# A minibinder for a Mesorhizobium OST-type domain

Our target was an HTH OST-type domain-containing protein from Mesorhizobium sp., or possibly one domain of it.

Target sequence: MGFRSQPLPWRSSLTSPRPLQEAASLLRRAIAHAAIRDGWALIGEVELQLVRIGPDFDPRGYGVDSLLELVRRTRKFDVDLRDDTGPRLRLKRKASKQSGSADN

We began with a helical minibinder of 93 residues: SLIEKAERAIKALFRLRRNKNNKKKQKKEEKALEKEIKKLPGEVKKKAEALYREMRKVRKELKSPKARRRLARIYRELHRFLLRFLKALLKAQ

The target's site combined helical residues G44, E45, E47, L48, V51 and R52 with loop residues R37, L42, P55, D56, F57, D84 and T85. The binder faced it mainly with helices 1 and 4.

Every structure here was computed, and every outcome is a prediction from a modelled interface, not a measurement. In each round, a script made one replacement in the current lead, the best binder so far, and the two were compared.

## The charged residues of helix 1

We started with E7W. The binder's E7 formed a salt bridge with the target's R52. With tryptophan, predicted binding was far weaker, and no reliable pose emerged. Losing the charge pair may have been responsible, though the bulky ring could also have fitted poorly.

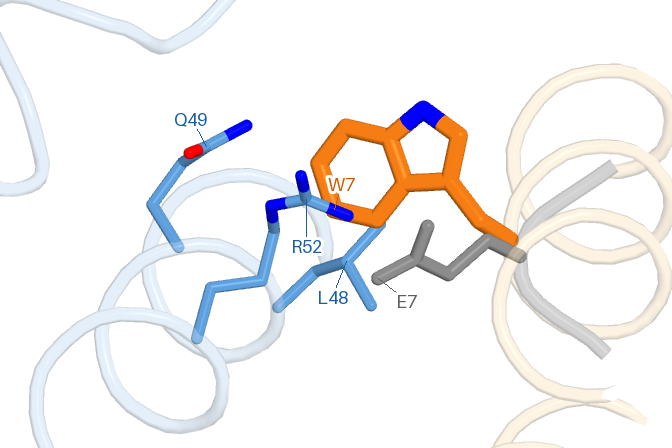
E7W beside target L48, Q49 and R52, with the old side chain gray, the new one orange and the target's residues blue. Dashes in these pictures mark polar contacts in a single prediction; some don't hold up in repeat predictions, and the text doesn't count them.

Next came R18K, at a helix 1 arginine that lay against target R37 and paired with target E45. This variant ranked lower. Lysine sat near the positive R37 without reaching E45, so it probably kept the repulsion and lost the compensation. The binder's K20 also lost its salt bridge to target D84.

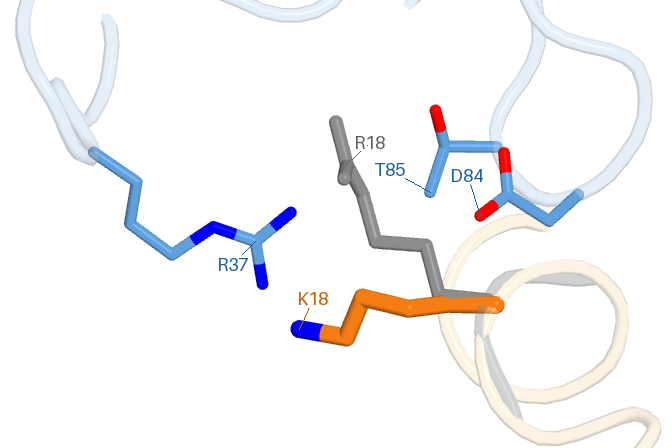
R18K near target R37, D84 and T85, with the old binder laid onto the new pose.

## Helix 4 and a position outside the interface

L90K changed a helix 4 leucine that rested on the target's V51 and P55. Predicted binding was weaker. Lysine still touched both and also reached target R52, while binder R18 lost its bridge to E45. A positive charge was probably a poor match for a nonpolar patch bordered by arginine.

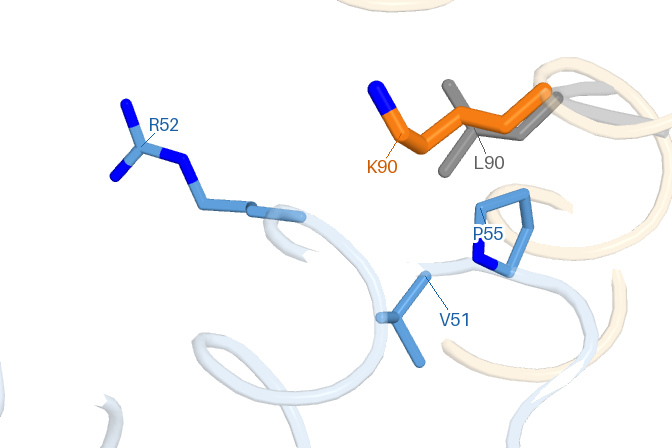
L90K with target V51, R52 and P55.

Earlier in that helix, L83D replaced a leucine nestled against target E47, L48 and V51. The design ranked far worse and could not be docked with confidence. Aspartate presumably removed hydrophobic packing while bringing a negative charge toward E47.

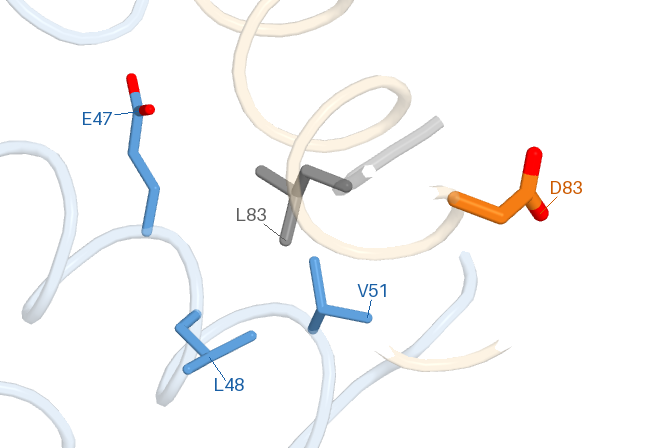
L83D with target E47, L48 and V51.

Q26L took us to helix 2, where the glutamine had no consistent contact with the target. The ranking was essentially unchanged. Leucine made no lasting contact either, which likely explains the indifference. The starting design remained the lead.

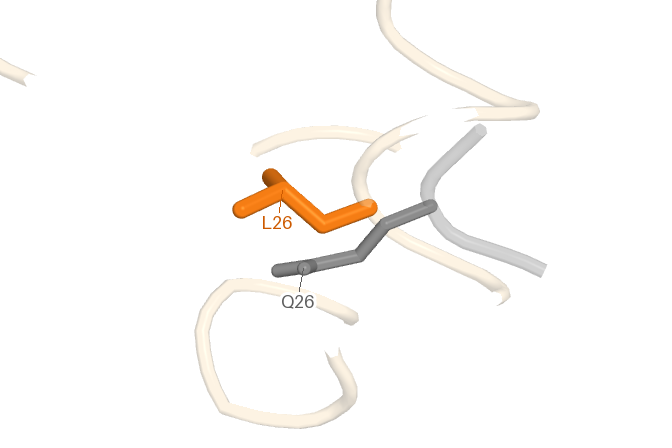
Q26L, with no target residue close enough to be drawn.

## Around the target's G44 and E47

H79F changed a helix 4 histidine that lay against target G44. It ranked higher and became the current lead. Phenylalanine kept G44 and added packing against E47. Glycine has no side chain, so it leaves a flat stretch of backbone that a larger, nonpolar ring may cover well. The gain came even though binder R17 lost a hydrogen bond to the T85 backbone and K20 lost its bridge to D84.

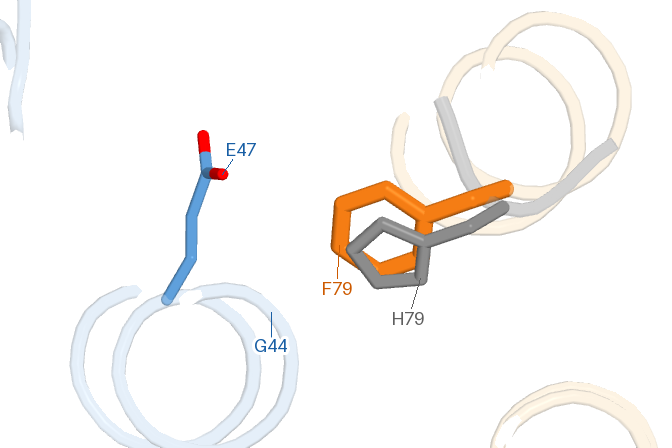
H79F with target G44 and E47.

With F79 in place, the script tried F14Y on helix 1, where the phenylalanine touched target G44 and E45. Predicted binding became much weaker. Tyrosine kept those contacts and added target L42, but binder F79 came away from E47. The contacts alone hardly explain so large a drop; perhaps the hydroxyl was crowded or buried without a partner.

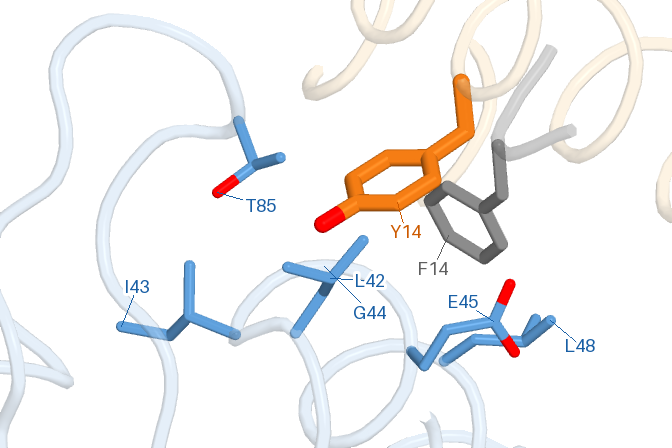
F14Y among target L42, I43, G44, E45, L48 and T85.

L83E returned to the leucine on target E47, L48 and V51. This ranked far lower, with no trustworthy pose. Glutamate's extra length did not help, suggesting that both acids suffered from putting negative charge on a largely nonpolar surface beside E47.

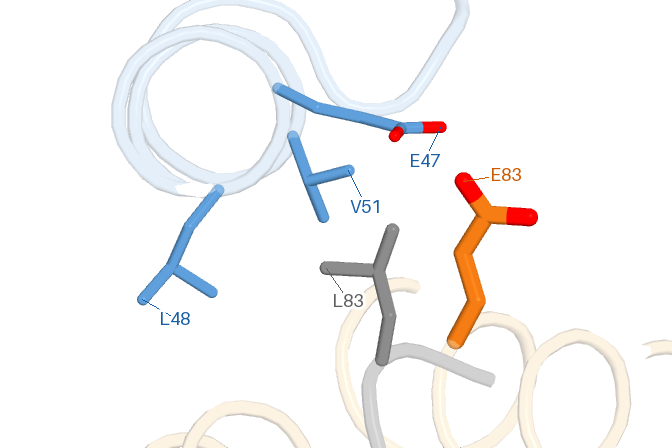
L83E with target E47, L48 and V51.

## Helix 1 and the target's R37

R18D reversed a charge. In the current lead, R18 touched target L42 and paired with E45, but also sat close to the positive R37. Predicted binding was stronger, and R18D was carried forward alongside H79F. Aspartate formed a salt bridge with R37, apparently turning repulsion into attraction, which lysine could not have done. Elsewhere, binder F14 gained contact with L48, and K87 with P55.

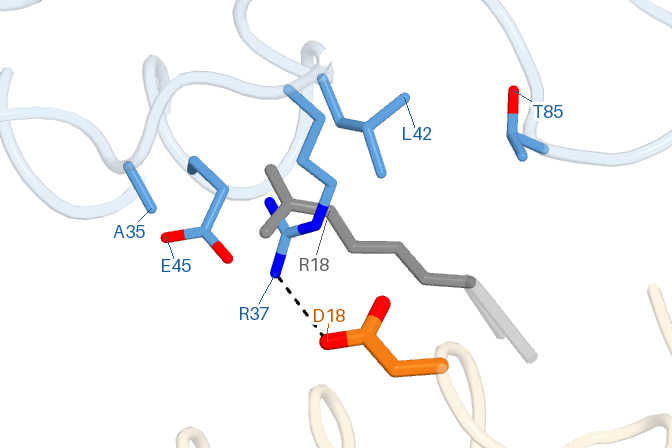
R18D with target A35, R37, L42, E45 and T85.

Then came F14L, at a ring that now spanned target G44, E45 and L48. The variant ranked worse. Leucine held G44 and E45 but missed L48, and binder K20 lost the hydrogen bond it had by then made to the D84 backbone. Taken with tyrosine, this suggested a snug site that suited a plain aromatic ring.

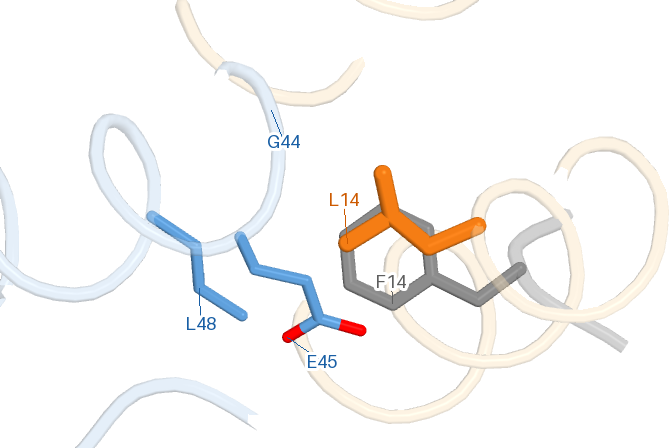
F14L with target G44, E45 and L48.

## The binder's position 79

F79E put an acid in place of the ring covering target G44 and E47. Predicted binding was far weaker. Glutamate sat near the like-charged E47, and the binder shifted. Its K11 and R17 found salt bridges with E45 and E47 respectively, but D18 lost R37, and F14 left E45 and L48. Repulsion and lost packing probably both contributed.

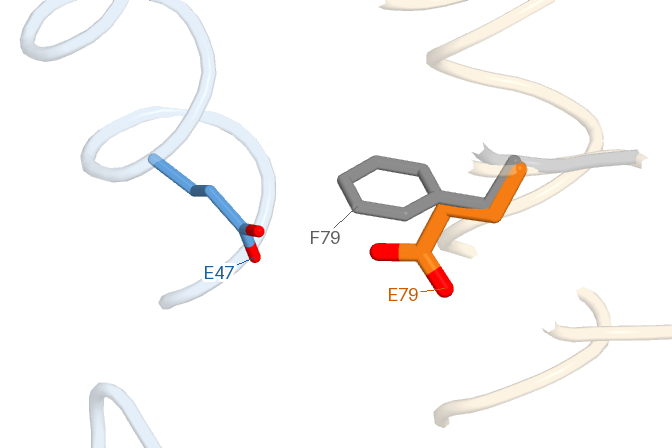
F79E near target E47, with the old binder laid onto the new pose.

F79N offered a neutral, polar side chain for the same G44 and E47 surface. It too ranked much lower. Asparagine made no stable contact, the pose moved, and the bridge from binder D18 to R37 disappeared. Since asparagine carries no charge, losing the ring seemed costly in itself.

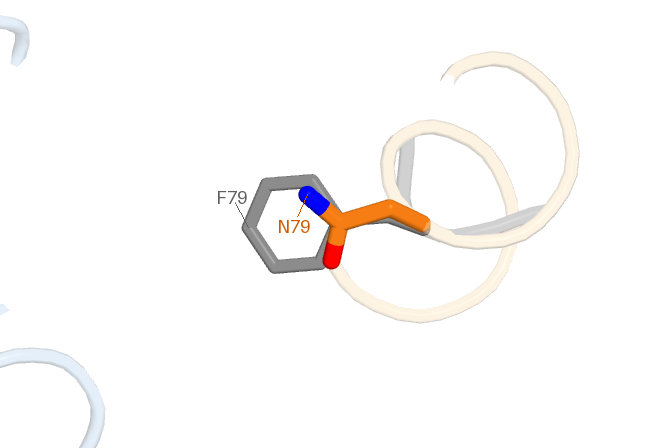
F79N, with the old binder laid onto the new pose and no target residue close enough to be drawn.

## Along the face of helix 1

I10P replaced an isoleucine that leaned on target L48. The result ranked far worse, and its placement on the target was uncertain. Proline lacks the backbone hydrogen that a helix needs, so it may have distorted helix 1 as well as removing hydrophobic contact.

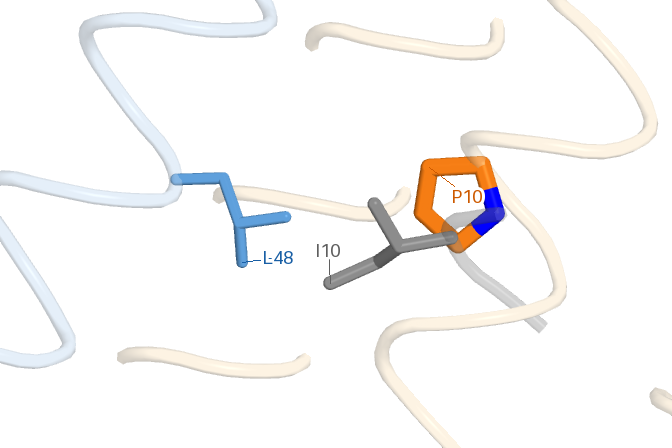
I10P near target L48, with the variant laid onto the earlier design's pose.

R17E reversed another charge. In the current lead, R17 was near target R37, touched L42 and formed a salt bridge with E45. Here predicted binding was weaker. Glutamate only lay against target T85, giving up E45 without pairing with R37. Neighbouring positions thus seemed to serve different partners: 17 the acid, and 18 the arginine.

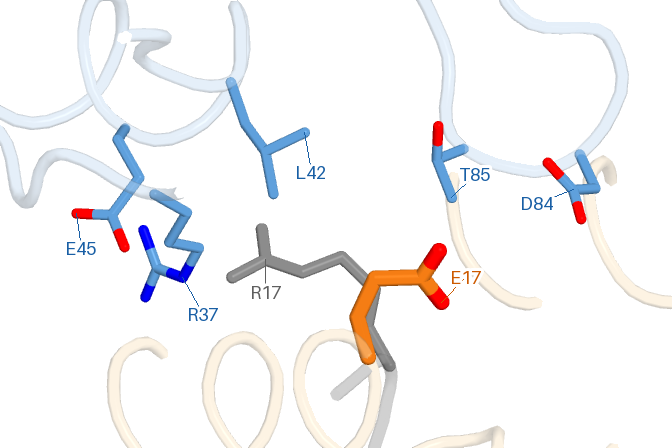
R17E with target R37, L42, E45, D84 and T85.

K11I changed a lysine that by now only grazed target L48. It ranked about the same and was not kept. Isoleucine also just brushed L48, so the added hydrophobicity probably had little to work with.

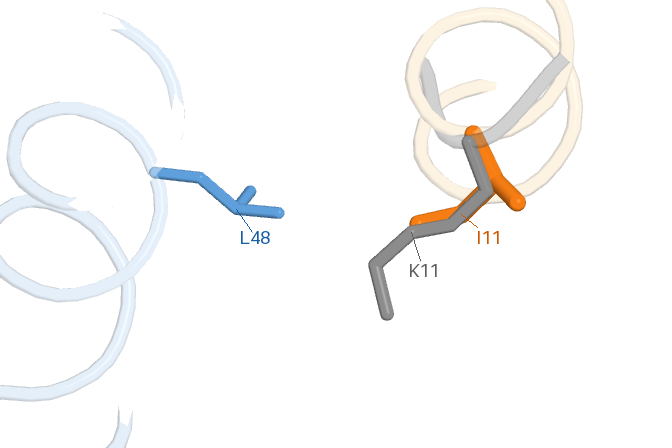
K11I near target L48.

## Helix 4 over G44

F79P placed proline where phenylalanine met target G44 and E47. Predicted binding was much weaker. Proline held no persistent contact, and the binder moved, with F14 leaving L48 and L83 leaving V51. A disturbed helix may have compounded the loss of the ring.

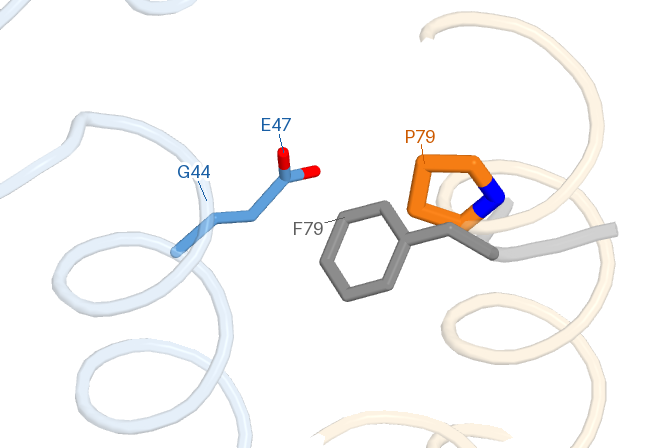
F79P with target G44 and E47.

F79H restored the original histidine at that G44 and E47 contact, this time with D18 present. It ranked far lower than the current lead. Histidine touched only G44, while binder K20 lost its hydrogen bond to D84 and K87 lost P55. The smaller, more polar ring again appeared to cover this surface less well.

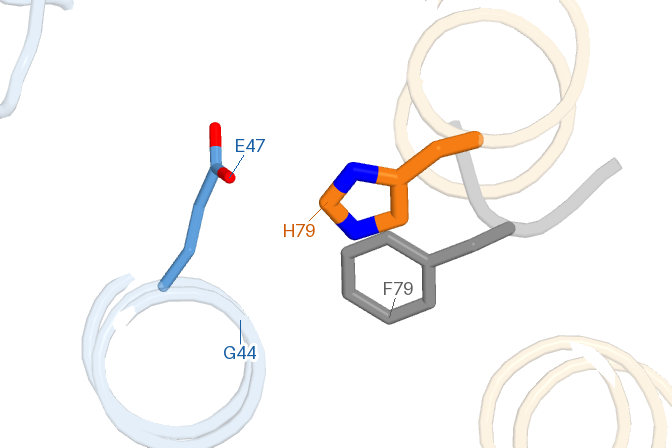
F79H with target G44 and E47.

## The whole interface

The best design carried H79F and R18D. It ranked far higher than the start, and its interface was predicted with confidence.

Final sequence: SLIEKAERAIKALFRLRDNKNNKKKQKKEEKALEKEIKKLPGEVKKKAEALYREMRKVRKELKSPKARRRLARIYRELFRFLLRFLKALLKAQ

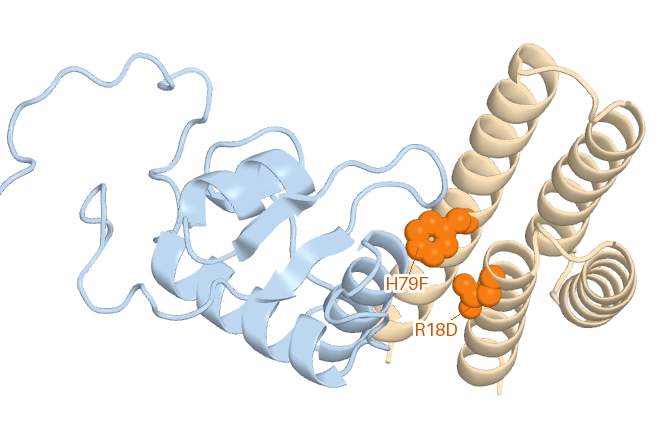
The final complex, with the target pale blue, the binder pale orange and the side chains that differ from the start as orange spheres.

So what did this target want? The predictions favored a nonpolar centre: binder F14 over target G44, E45 and L48, and F79 over G44 and E47. Phenylalanine outranked every alternative tried at both positions. Beside those rings, they favored I10 against L48, L83 against E47, L48 and V51, and L90 against V51 and P55. The binder's L86, K87 and K91 extended the contact over V51, P55 and D56, but were never varied.

Around that centre, the predictions favored matched charges: an acid at binder position 7 for target R52, an acid at 18 for R37, and arginine at 17 for E45. Positions 11 and 26 tolerated the single replacement each received.

The things to avoid were acids at 17, 79 or 83, lysine at 18 or 90, tryptophan at 7, tyrosine or leucine at 14, smaller polar side chains at 79, and proline in either contacting helix.